Reading an antibody interface on a Streptomyces RidA family protein

The surface this antibody Fv covers on its target, a RidA family protein from Streptomyces, is mostly helical, bordered by loops and a short stretch of strand. It mixes small hydrophobic side chains and serines with an arginine and several acidic residues. Every structure and binding verdict here comes from computation rather than experiment.

Target sequence: MPLDAHGKLVGEGDAVRQARQVVANLEEQLRAVGSGLAHVVATDVYVVSTDPAALSAVWDVVESSGLSTGPHSSTLLGVACLGYTGQLVEITATAVVPEPS

Starting Fv: VH: EVKLEESGGGLVQPGGSMKLSCVASRFPFEVFIMNWVRQSPEKGLEWVAQIAAKASSYATHYAESVKGRFTISRDDSKSSVYLQMNNLRAEDTGIYYCTGYTYDNWGQGTLVTVSA VL: DIVMTQAAPSVPVTPGESVSISCRSSKSLKERFGGIKLYWFLQRPGQSPQLLIYRMVYLHSGVPDRFSGSGSGTAFTLRISRVEAEDVGVYYCMQAEELPRTFGAGTKLELK

This is the structural model for those sequences.
Amino acid sequence: MPLDAHGKLVGEGDAVRQARQVVANLEEQLRAVGSGLAHVVATDVYVVSTDPAALSAVWDVVESSGLSTGPHSSTLLGVACLGYTGQLVEITATAVVPEPS
Amino acid sequence: EVKLEESGGGLVQPGGSMKLSCVASRFPFEVFIMNWVRQSPEKGLEWVAQIAAKASSYATHYAESVKGRFTISRDDSKSSVYLQMNNLRAEDTGIYYCTGYTYDNWGQGTLVTVSA
Amino acid sequence: DIVMTQAAPSVPVTPGESVSISCRSSKSLKERFGGIKLYWFLQRPGQSPQLLIYRMVYLHSGVPDRFSGSGSGTAFTLRISRVEAEDVGVYYCMQAEELPRTFGAGTKLELK
């Protein structure tokens, strides 16, 4: 979800800005359970658009982040809508939780 | 709108040292890769260094021309990226920009002049 | 390292005409998820570079549709239709296929 710490949408009408916030939120969520972006093994990227240009712009954001660390399965889709009003981007990830040392 | 602001340039003698800073705002700086790119009349635009985010253990990469002399670093609490430049040479003269990985945002640049 | 070559250092043009700026890479740039990692920038006098075209063909936000990009393999073209005075500046190509990122030497667009 491209929401800030107060639950407010970041980057209305701006898929790239939303993508940046979604990556940051995903990193925080993974850390809360003892994981991180480097431990992701599958990524699904959803963009509200029929235009490949928008998909490519969002993908460049993903590649500029810790989600680009290591090999993993990736899916990039254009979709008709997402579940939050004004939401243009969603990223979901499957990650391993590393063993405590 | 993303904002990047470089500082710390100036005049320095060959063999000297200088540290550049870039402050980033209006995006979640801490999860993204950052770069330094320089520009000179002789060599044009030249990528200099890259630093990854915390999730990638702050991994660094350098252009061959600056390896061993330059060190890129970052302080996520200050949304800042730095370039420590040592043993400066005349060919290091140029305007230094900080940019993101996607090169869609550039600062105004800071001028570094290496001259006897 | 991938060498990016812009053979023309400058191109004069009359306002309202179309122009093409060429860029070649020393290695083939591969089809990637999201497109070919070839980027075009404009640097106007006294300004920082600004992104025009990403992934070889897509317009960056706010760029007029009279700009377009094309190419494949080792040969890439930026086309500007109906050139305007505000298009004056130096145009650079860049590859993001590998590190080090490398730029062409630039092509200066000048009005006659």
């Amino acid at each position: 979800m491209p929401l800030d710490a107060h639950g407010k949408l970041v980057g209305e009408g701006d898929a790239v800005r939303q993508a940046r916030q979604v990556v940051a939120n995903l990193e925080e969520q993974l850390r809360a359970v003892g994981s991180g972006l480097a431990h992701v093994v599958a990524t699904d990227v959803y963009v509200v658009s029929t235009d490949p240009a928008a998909l490519s712009a969002v993908w460049d954001v993903v590649e500029s982040s810790g989600l680009s660390t290591g090999p993993h399965s990736s899916t990039l889709l254009g979709v008709a809508c997402l579940g939050y009003t004004g939401q243009l981007v969603e990223i979901t990830a499957t990650a391993v939780v590393p063993e405590p040392s | 709108e993303v904002k990047l602001e470089e500082s710390g340039g100036g005049l320095v003698q060959p063999g000297g040292s200088m540290k550049l800073s870039c402050v980033a705002s209006r995006f979640p700086f801490e999860v993204f890769i950052m770069n330094w790119v320089r520009q000179s009349p002789e060599k044009g635009l030249e990528w200099v260094a890259q630093i990854a985010a915390k999730a990638s253990s702050y991994a660094t990469h350098y252009a061959e021309s600056v390896k061993g002399r330059f060190t890129i670093s970052r302080d996520d609490s200050k949304s800042s990226v730095y370039l420590q430049m040592n043993n400066l040479r005349a060919e290091d003269t140029g305007i230094y920009y900080c940019t993101g990985y996607t090169y869609d945002n550039w600062g105004q640049g800071t001028l570094v002049t290496v001259s006897a | 390292d991938i060498v990016m070559t812009q053979a023309a250092p400058s191109v004069p043009v009359t306002p309202g005409e179309s122009v093409s700026i060429s860029c070649r890479s020393s290695k083939s740039l591969k089809e990637r998820f999201g497109g070919i990692k070839l980027y075009w920038f404009l640097q106007r006098p006294g300004q920082s570079p600004q992104l025009l075209i990403y992934r070889m063909v897509y317009l960056h936000s706010g760029v007029p549709d009279r700009f377009s990009g094309s190419g494949s393999g080792t040969a890439f073209t930026l086309r500007i239709s109906r050139v305007e005075a505000e298009d004056v500046g130096v145009y650079y190509c860049m590859q993001a296929e590998e590190l080090p990122r490398t730029f062409g030497a630039g092509t200066k667009l000048e009005l006659k």

Numbering runs sequentially along each chain, not by an antibody scheme. Binder residues carry VH or VL, and residues without a chain label belong to the target. At the start, CDR-H1 lies across Arg20, Val23 and Ala24, while VL meets Trp59, Asp60 and Glu63. Each candidate is made from, and compared with, the best design so far, called the incumbent.

Applied together, VL p.Phe33Arg and VL p.Tyr39Ser are predicted to benefit binding. In CDR-L1, the arginine keeps the phenylalanine's packing against Trp59 and Leu76 and also reaches Ser74, hydrogen bonding to its backbone. Arginine suits such a site because its hydrocarbon stem can pack while its tip donates hydrogen bonds. VL Ser39 gives up the tyrosine's hydrogen bond to Asp60, and VH Phe27 leaves Arg20, but the gains apparently outweigh these losses. Both mutations carry forward.

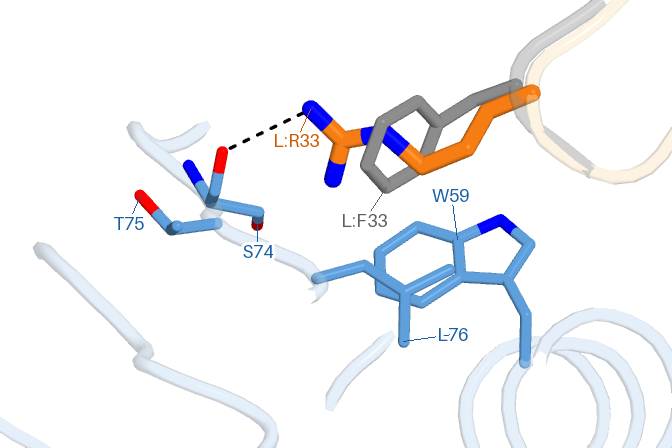
VL p.Phe33Arg is shown with the old side chain in gray, the new in orange, and target Trp59, Ser74, Thr75 and Leu76 in blue. Only one of the repeated predictions is pictured each time, with dashes for its possible hydrogen bonds; only those that persist from model to model count as bonds in the text.

VH p.Val31Trp with VH p.Phe32Met: a far worse predicted binder. In the incumbent's CDR-H1, the valine rests on Val23, Ala24 and Glu27, and the phenylalanine sits among Arg20, Val23, Val61, Ser64 and Ser65. The candidate cannot be placed reliably on the target, so crowding by tryptophan and a poor fit by methionine are only guesses. The incumbent stays.

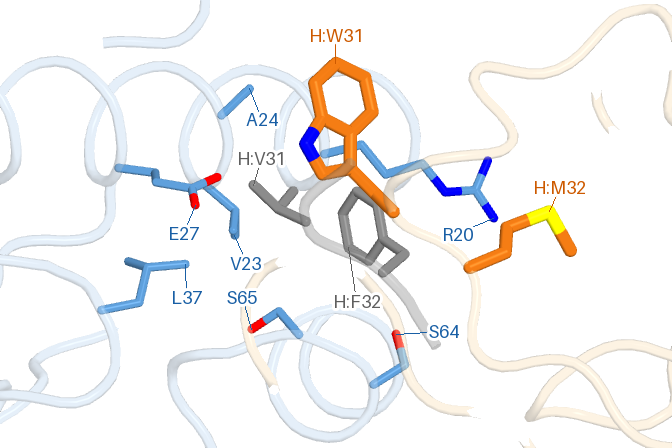
VH p.Val31Trp and VH p.Phe32Met appear with target Arg20, Val23, Ala24, Glu27 and Ser65.

The next variant carries VH p.Ala52Arg and VH p.Tyr101Gly, and the computed verdict is stabilizing for binding. In CDR-H2, the arginine hydrogen bonds to Ser68, where alanine had no lasting contact. In CDR-H3, glycine surrenders the tyrosine's packing on Glu63 and Ser64 and only grazes the latter. Meanwhile VH Ala55 gains contact with Ala38 and a backbone hydrogen bond to Thr69, and VH Phe27 returns to Arg20. Removing the ring may let neighboring loops settle, though neither mutation can be credited alone. Both enter the incumbent.

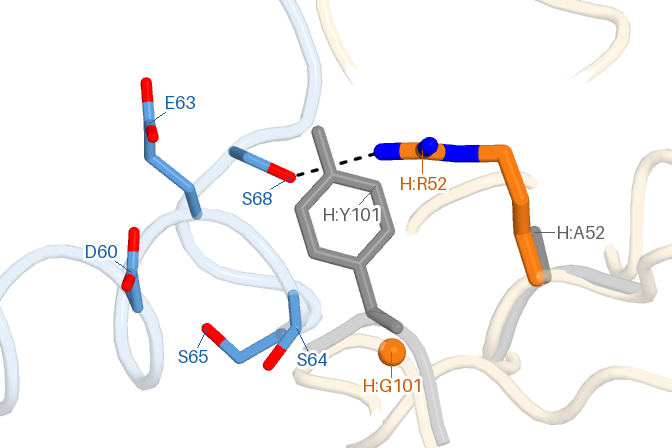
VH p.Tyr101Gly and VH p.Ala52Arg are drawn with target Asp60, Glu63, Ser64, Ser65 and Ser68.

In this binder, VH p.Phe32Ile and VH p.Gly101Asp are predicted to be highly detrimental to binding. Isoleucine keeps Arg20 but loses the ring's contacts with Val23, Val61 and Ser65, and VH Val31 slips off Leu37. The aspartate packs against Ser64 and bonds to it through its own backbone, but also brings negative charge toward an acidic patch. Either mutation could be costly, and neither is kept.

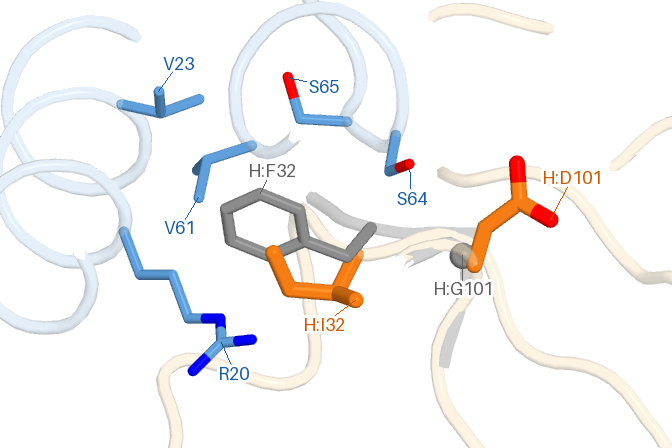
VH p.Phe32Ile and VH p.Gly101Asp appear with target Arg20, Val23, Val61, Ser64 and Ser65.

VH p.Glu30Ser with VH p.Ala53Pro: a better predicted binder. Neither residue at VH position 30 holds a contact, the proline merely brushes Ser65 and Gly66, and VH Arg52 loses a hydrogen bond to Ser68. The contacts do not explain the gain, though proline restricts the backbone and might steady CDR-H2. This candidate becomes the incumbent.

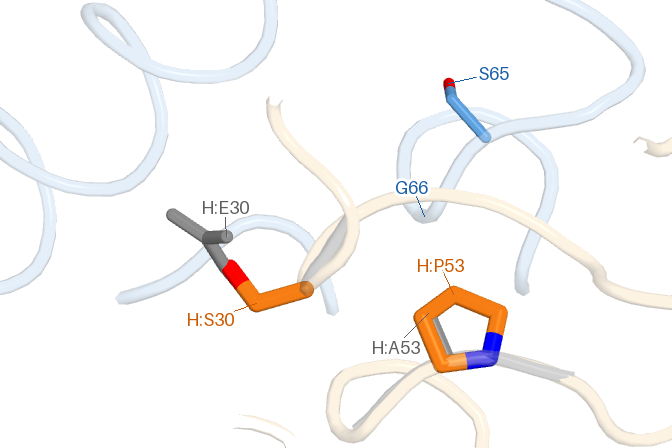
VH p.Ala53Pro and VH p.Glu30Ser are shown with target Ser65 and Gly66.

For VH p.Phe32Thr with VH p.Ala55Phe, the computed verdict is strongly destabilizing for binding. The small, polar threonine abandons the ring's packing and just skims Ser64. VH Phe55 keeps Leu37 and Gly66 and reaches Glu27, but loses Ala38 and the backbone bond to Thr69. A ring added in CDR-H2 apparently cannot replace the one removed from CDR-H1. The incumbent stands.

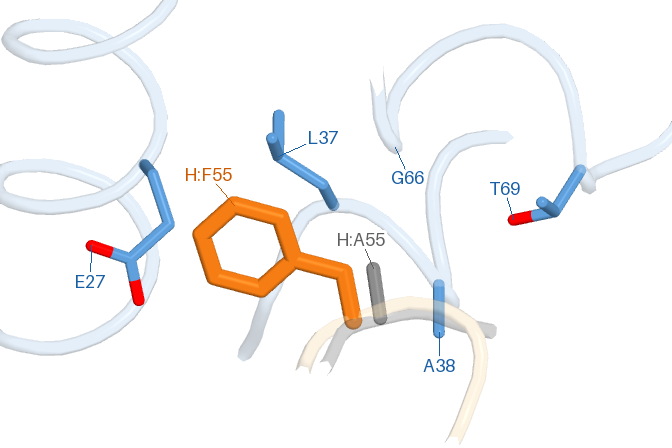
VH p.Ala55Phe is drawn with target Glu27, Leu37, Ala38, Gly66 and Thr69.

Applied to the incumbent, VH p.Gly101Tyr and VL p.Arg33Lys are predicted to harm binding. Lysine preserves much of the arginine's role at Trp59, Leu76 and the Ser74 backbone, although it no longer packs against Ser74. Tyrosine regains Glu63 and Ser64, while VH Ala55 loses Ala38 and its bond to Thr69. Contact gained in one loop may thus be paid for in another. Both mutations are dropped.

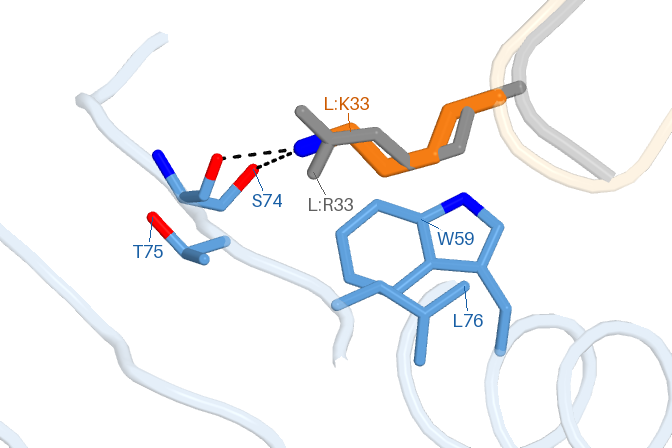
VL p.Arg33Lys appears with target Trp59, Ser74, Thr75 and Leu76.

VH p.Phe32Thr with VL p.Arg33Gln: a much weaker binder, by prediction. Threonine again gives up Arg20, Val23, Val61 and Ser65. Glutamine still lies against Trp59 and Leu76 but, shorter than arginine, no longer engages Ser74. VH Val31 and VH Ala55 also lose contacts, suggesting that the disturbance spreads beyond the mutated sites. The incumbent is unchanged.

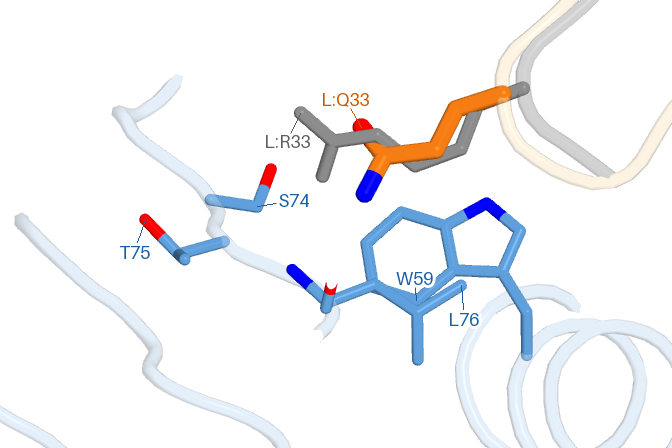
VL p.Arg33Gln is shown with target Trp59, Ser74, Thr75 and Leu76.

With VH p.Arg52Trp and VL p.Gly34Ala, the modelled verdict is roughly neutral for binding. Tryptophan trades the arginine's remaining hydrogen bond, to the Ser68 backbone, for packing on that residue. Alanine keeps the glycine's backbone bond to Ser56 and adds packing against Ser56 and Trp59. However, VH Ala55 comes away from Leu37, Ala38 and Gly66, so gains and losses plausibly cancel. Neither mutation is adopted.

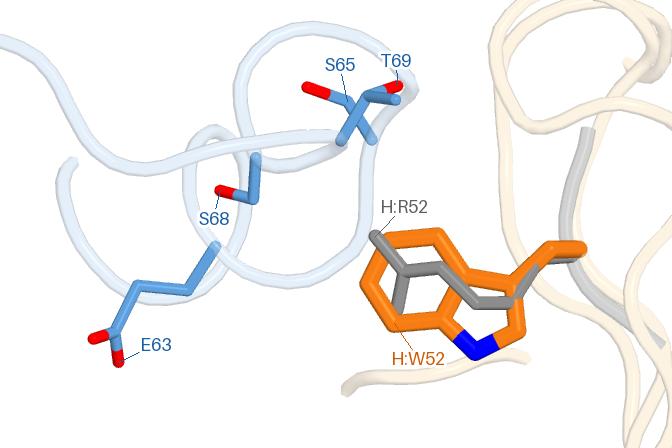
VH p.Arg52Trp is drawn with target Glu63, Ser65, Ser68 and Thr69.

Together, VH p.Phe32Val and VH p.Gly101Ser are predicted to be severely detrimental to binding. No dependable arrangement of the complex emerges, so the new contacts are unknown. Valine is probably too short to span Arg20, Val23, Val61 and Ser65 as phenylalanine does, although the serine may contribute too. The incumbent holds.

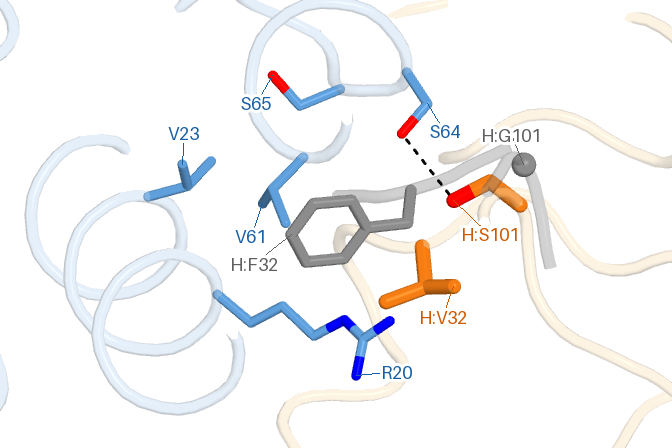
VH p.Phe32Val and VH p.Gly101Ser appear with target Arg20, Val23, Val61, Ser64 and Ser65.

VH p.Phe27Glu with VH p.Pro53Ser: essentially no change in predicted binding. Glutamate replaces the ring's packing on Arg20 with a salt bridge and also touches Arg17. Serine, like proline, hardly meets the target. An arginine can partner either a ring or a carboxylate, so this may be an even exchange. The incumbent is retained.

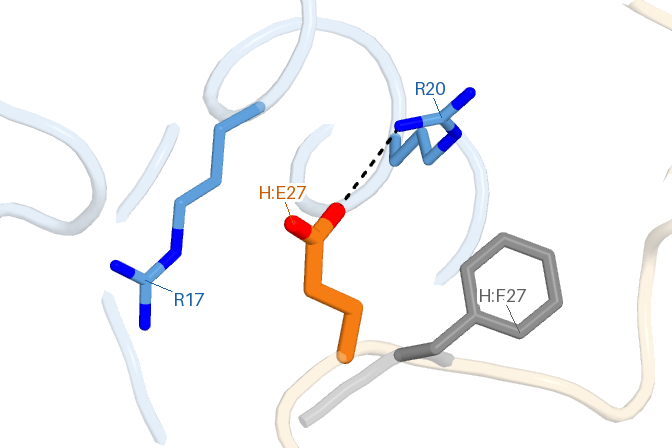
VH p.Phe27Glu is shown with target Arg17 and Arg20.

The variant with VH p.Pro53Ala and VH p.Gly101Phe is computed to be destabilizing for binding. Alanine loses the proline's light touch on Ser65 and Gly66, while phenylalanine packs against Glu63 and Ser64, as tyrosine did. Again a ring here adds contact in a poorer candidate. Its bulk, or the loss of proline's rigidity, may be responsible. Neither mutation carries forward.

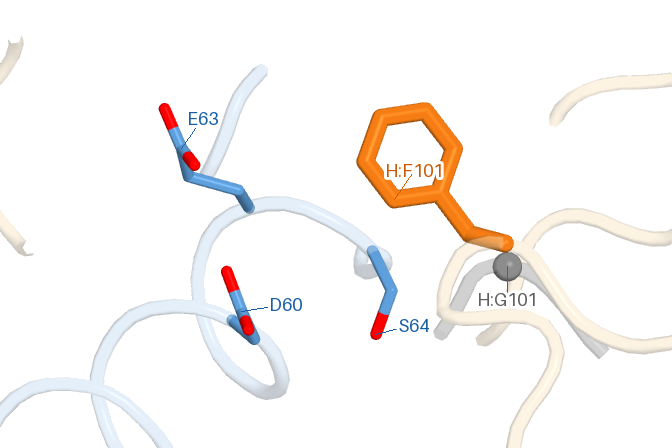
VH p.Gly101Phe is drawn with target Asp60, Glu63 and Ser64.

Applied to this binder, VH p.Val31Met and VL p.Arg55Asp are expected to weaken binding. In CDR-L2, the arginine's salt bridges to Asp60 and Glu63 give way to a like charge beside Asp60. Repulsion is a likely cost, even though VL Lys37 now pairs with Asp60. Methionine keeps most of the valine's contacts but loses Leu37. The incumbent stays.

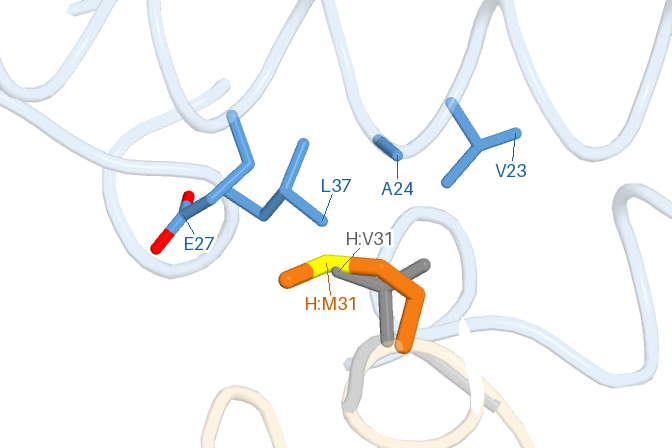
VH p.Val31Met appears with target Val23, Ala24, Glu27 and Leu37.

VH p.Phe32Leu with VL p.Tyr58Leu: a far poorer predicted binder. VH Leu32 reaches Arg20 and Ser65 but misses Val23 and Val61. In CDR-L2, VL Leu58 retains only Ala53 from the tyrosine's footprint on Pro52, Ala53 and Ser56. Hydrophobicity alone seems unable to stand in for a broad, flat ring, though the cost cannot be divided between the sites. Both mutations are set aside.

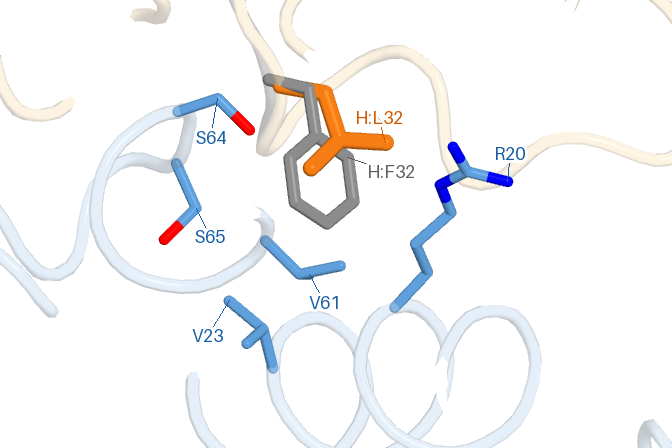
VH p.Phe32Leu is shown with target Arg20, Val23, Val61, Ser64 and Ser65.

For VH p.Pro28Tyr with VH p.Val31Met, the predicted verdict is strongly destabilizing for binding. Tyrosine keeps the proline's contact with Ala24 but shifts from Arg20 to Gln21, and methionine again misses Leu37. These modest shifts do not fully explain so large a drop, and proline may also help shape CDR-H1. The incumbent remains.

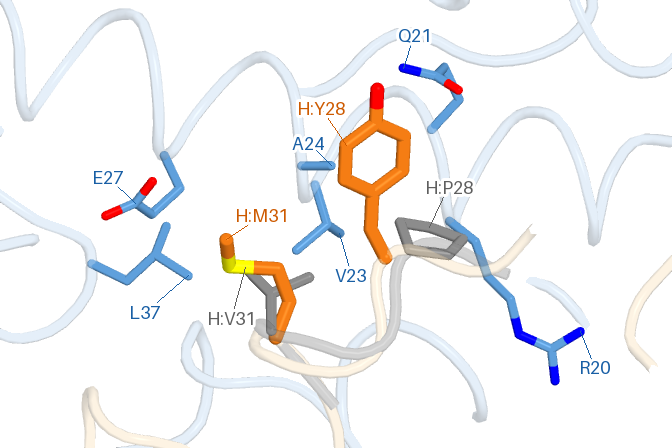
VH p.Val31Met and VH p.Pro28Tyr are drawn with target Arg20, Gln21, Val23, Ala24, Glu27 and Leu37.

The best design of the series carries VH p.Glu30Ser, VH p.Ala52Arg, VH p.Ala53Pro, VH p.Tyr101Gly, VL p.Phe33Arg and VL p.Tyr39Ser. It is predicted to bind far better than the start, and its interface is modelled with confidence.

Final Fv: VH: EVKLEESGGGLVQPGGSMKLSCVASRFPFSVFIMNWVRQSPEKGLEWVAQIRPKASSYATHYAESVKGRFTISRDDSKSSVYLQMNNLRAEDTGIYYCTGGTYDNWGQGTLVTVSA VL: DIVMTQAAPSVPVTPGESVSISCRSSKSLKERRGGIKLSWFLQRPGQSPQLLIYRMVYLHSGVPDRFSGSGSGTAFTLRISRVEAEDVGVYYCMQAEELPRTFGAGTKLELK

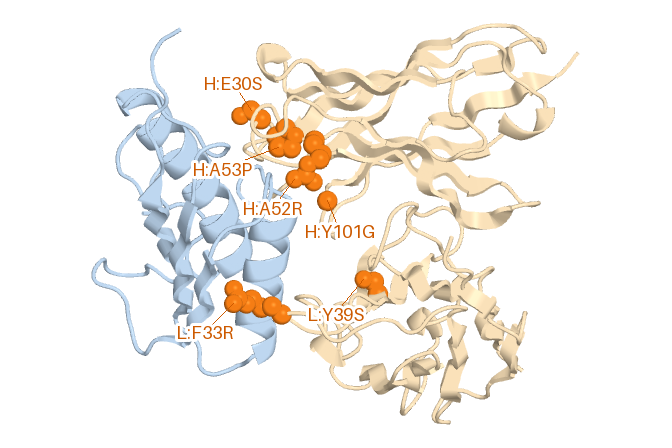
The whole final complex shows the target in pale blue, the binder in pale orange, and side chains that differ from the start as orange spheres.

Above all, the predictions favor phenylalanine at VH position 32, spanning Arg20, Val23, Val61 and Ser65. Every candidate that replaces it fares far worse, although each also carries another mutation. Beside it, they favor compact VH Pro28 and VH Val31 against the helix. The preferred combinations also have glycine rather than a ring at VH position 101, and a small VH Ala55 against Leu37 and Ala38.

On VL, the predictions favor positive charge facing the acidic patch, with VL Arg55 bridging Asp60 and Glu63 and VL Lys37 pairing with Glu63. They also favor VL Arg33, which combines packing with a bond to the Ser74 backbone, and aromatic VL Tyr58 over Pro52, Ala53 and Ser56. VH positions 27 and 52 appear more tolerant of different chemistry. The changes to avoid are losing the ring at VH position 32, enlarging its compact CDR-H1 neighbors, and placing an acid opposite Asp60.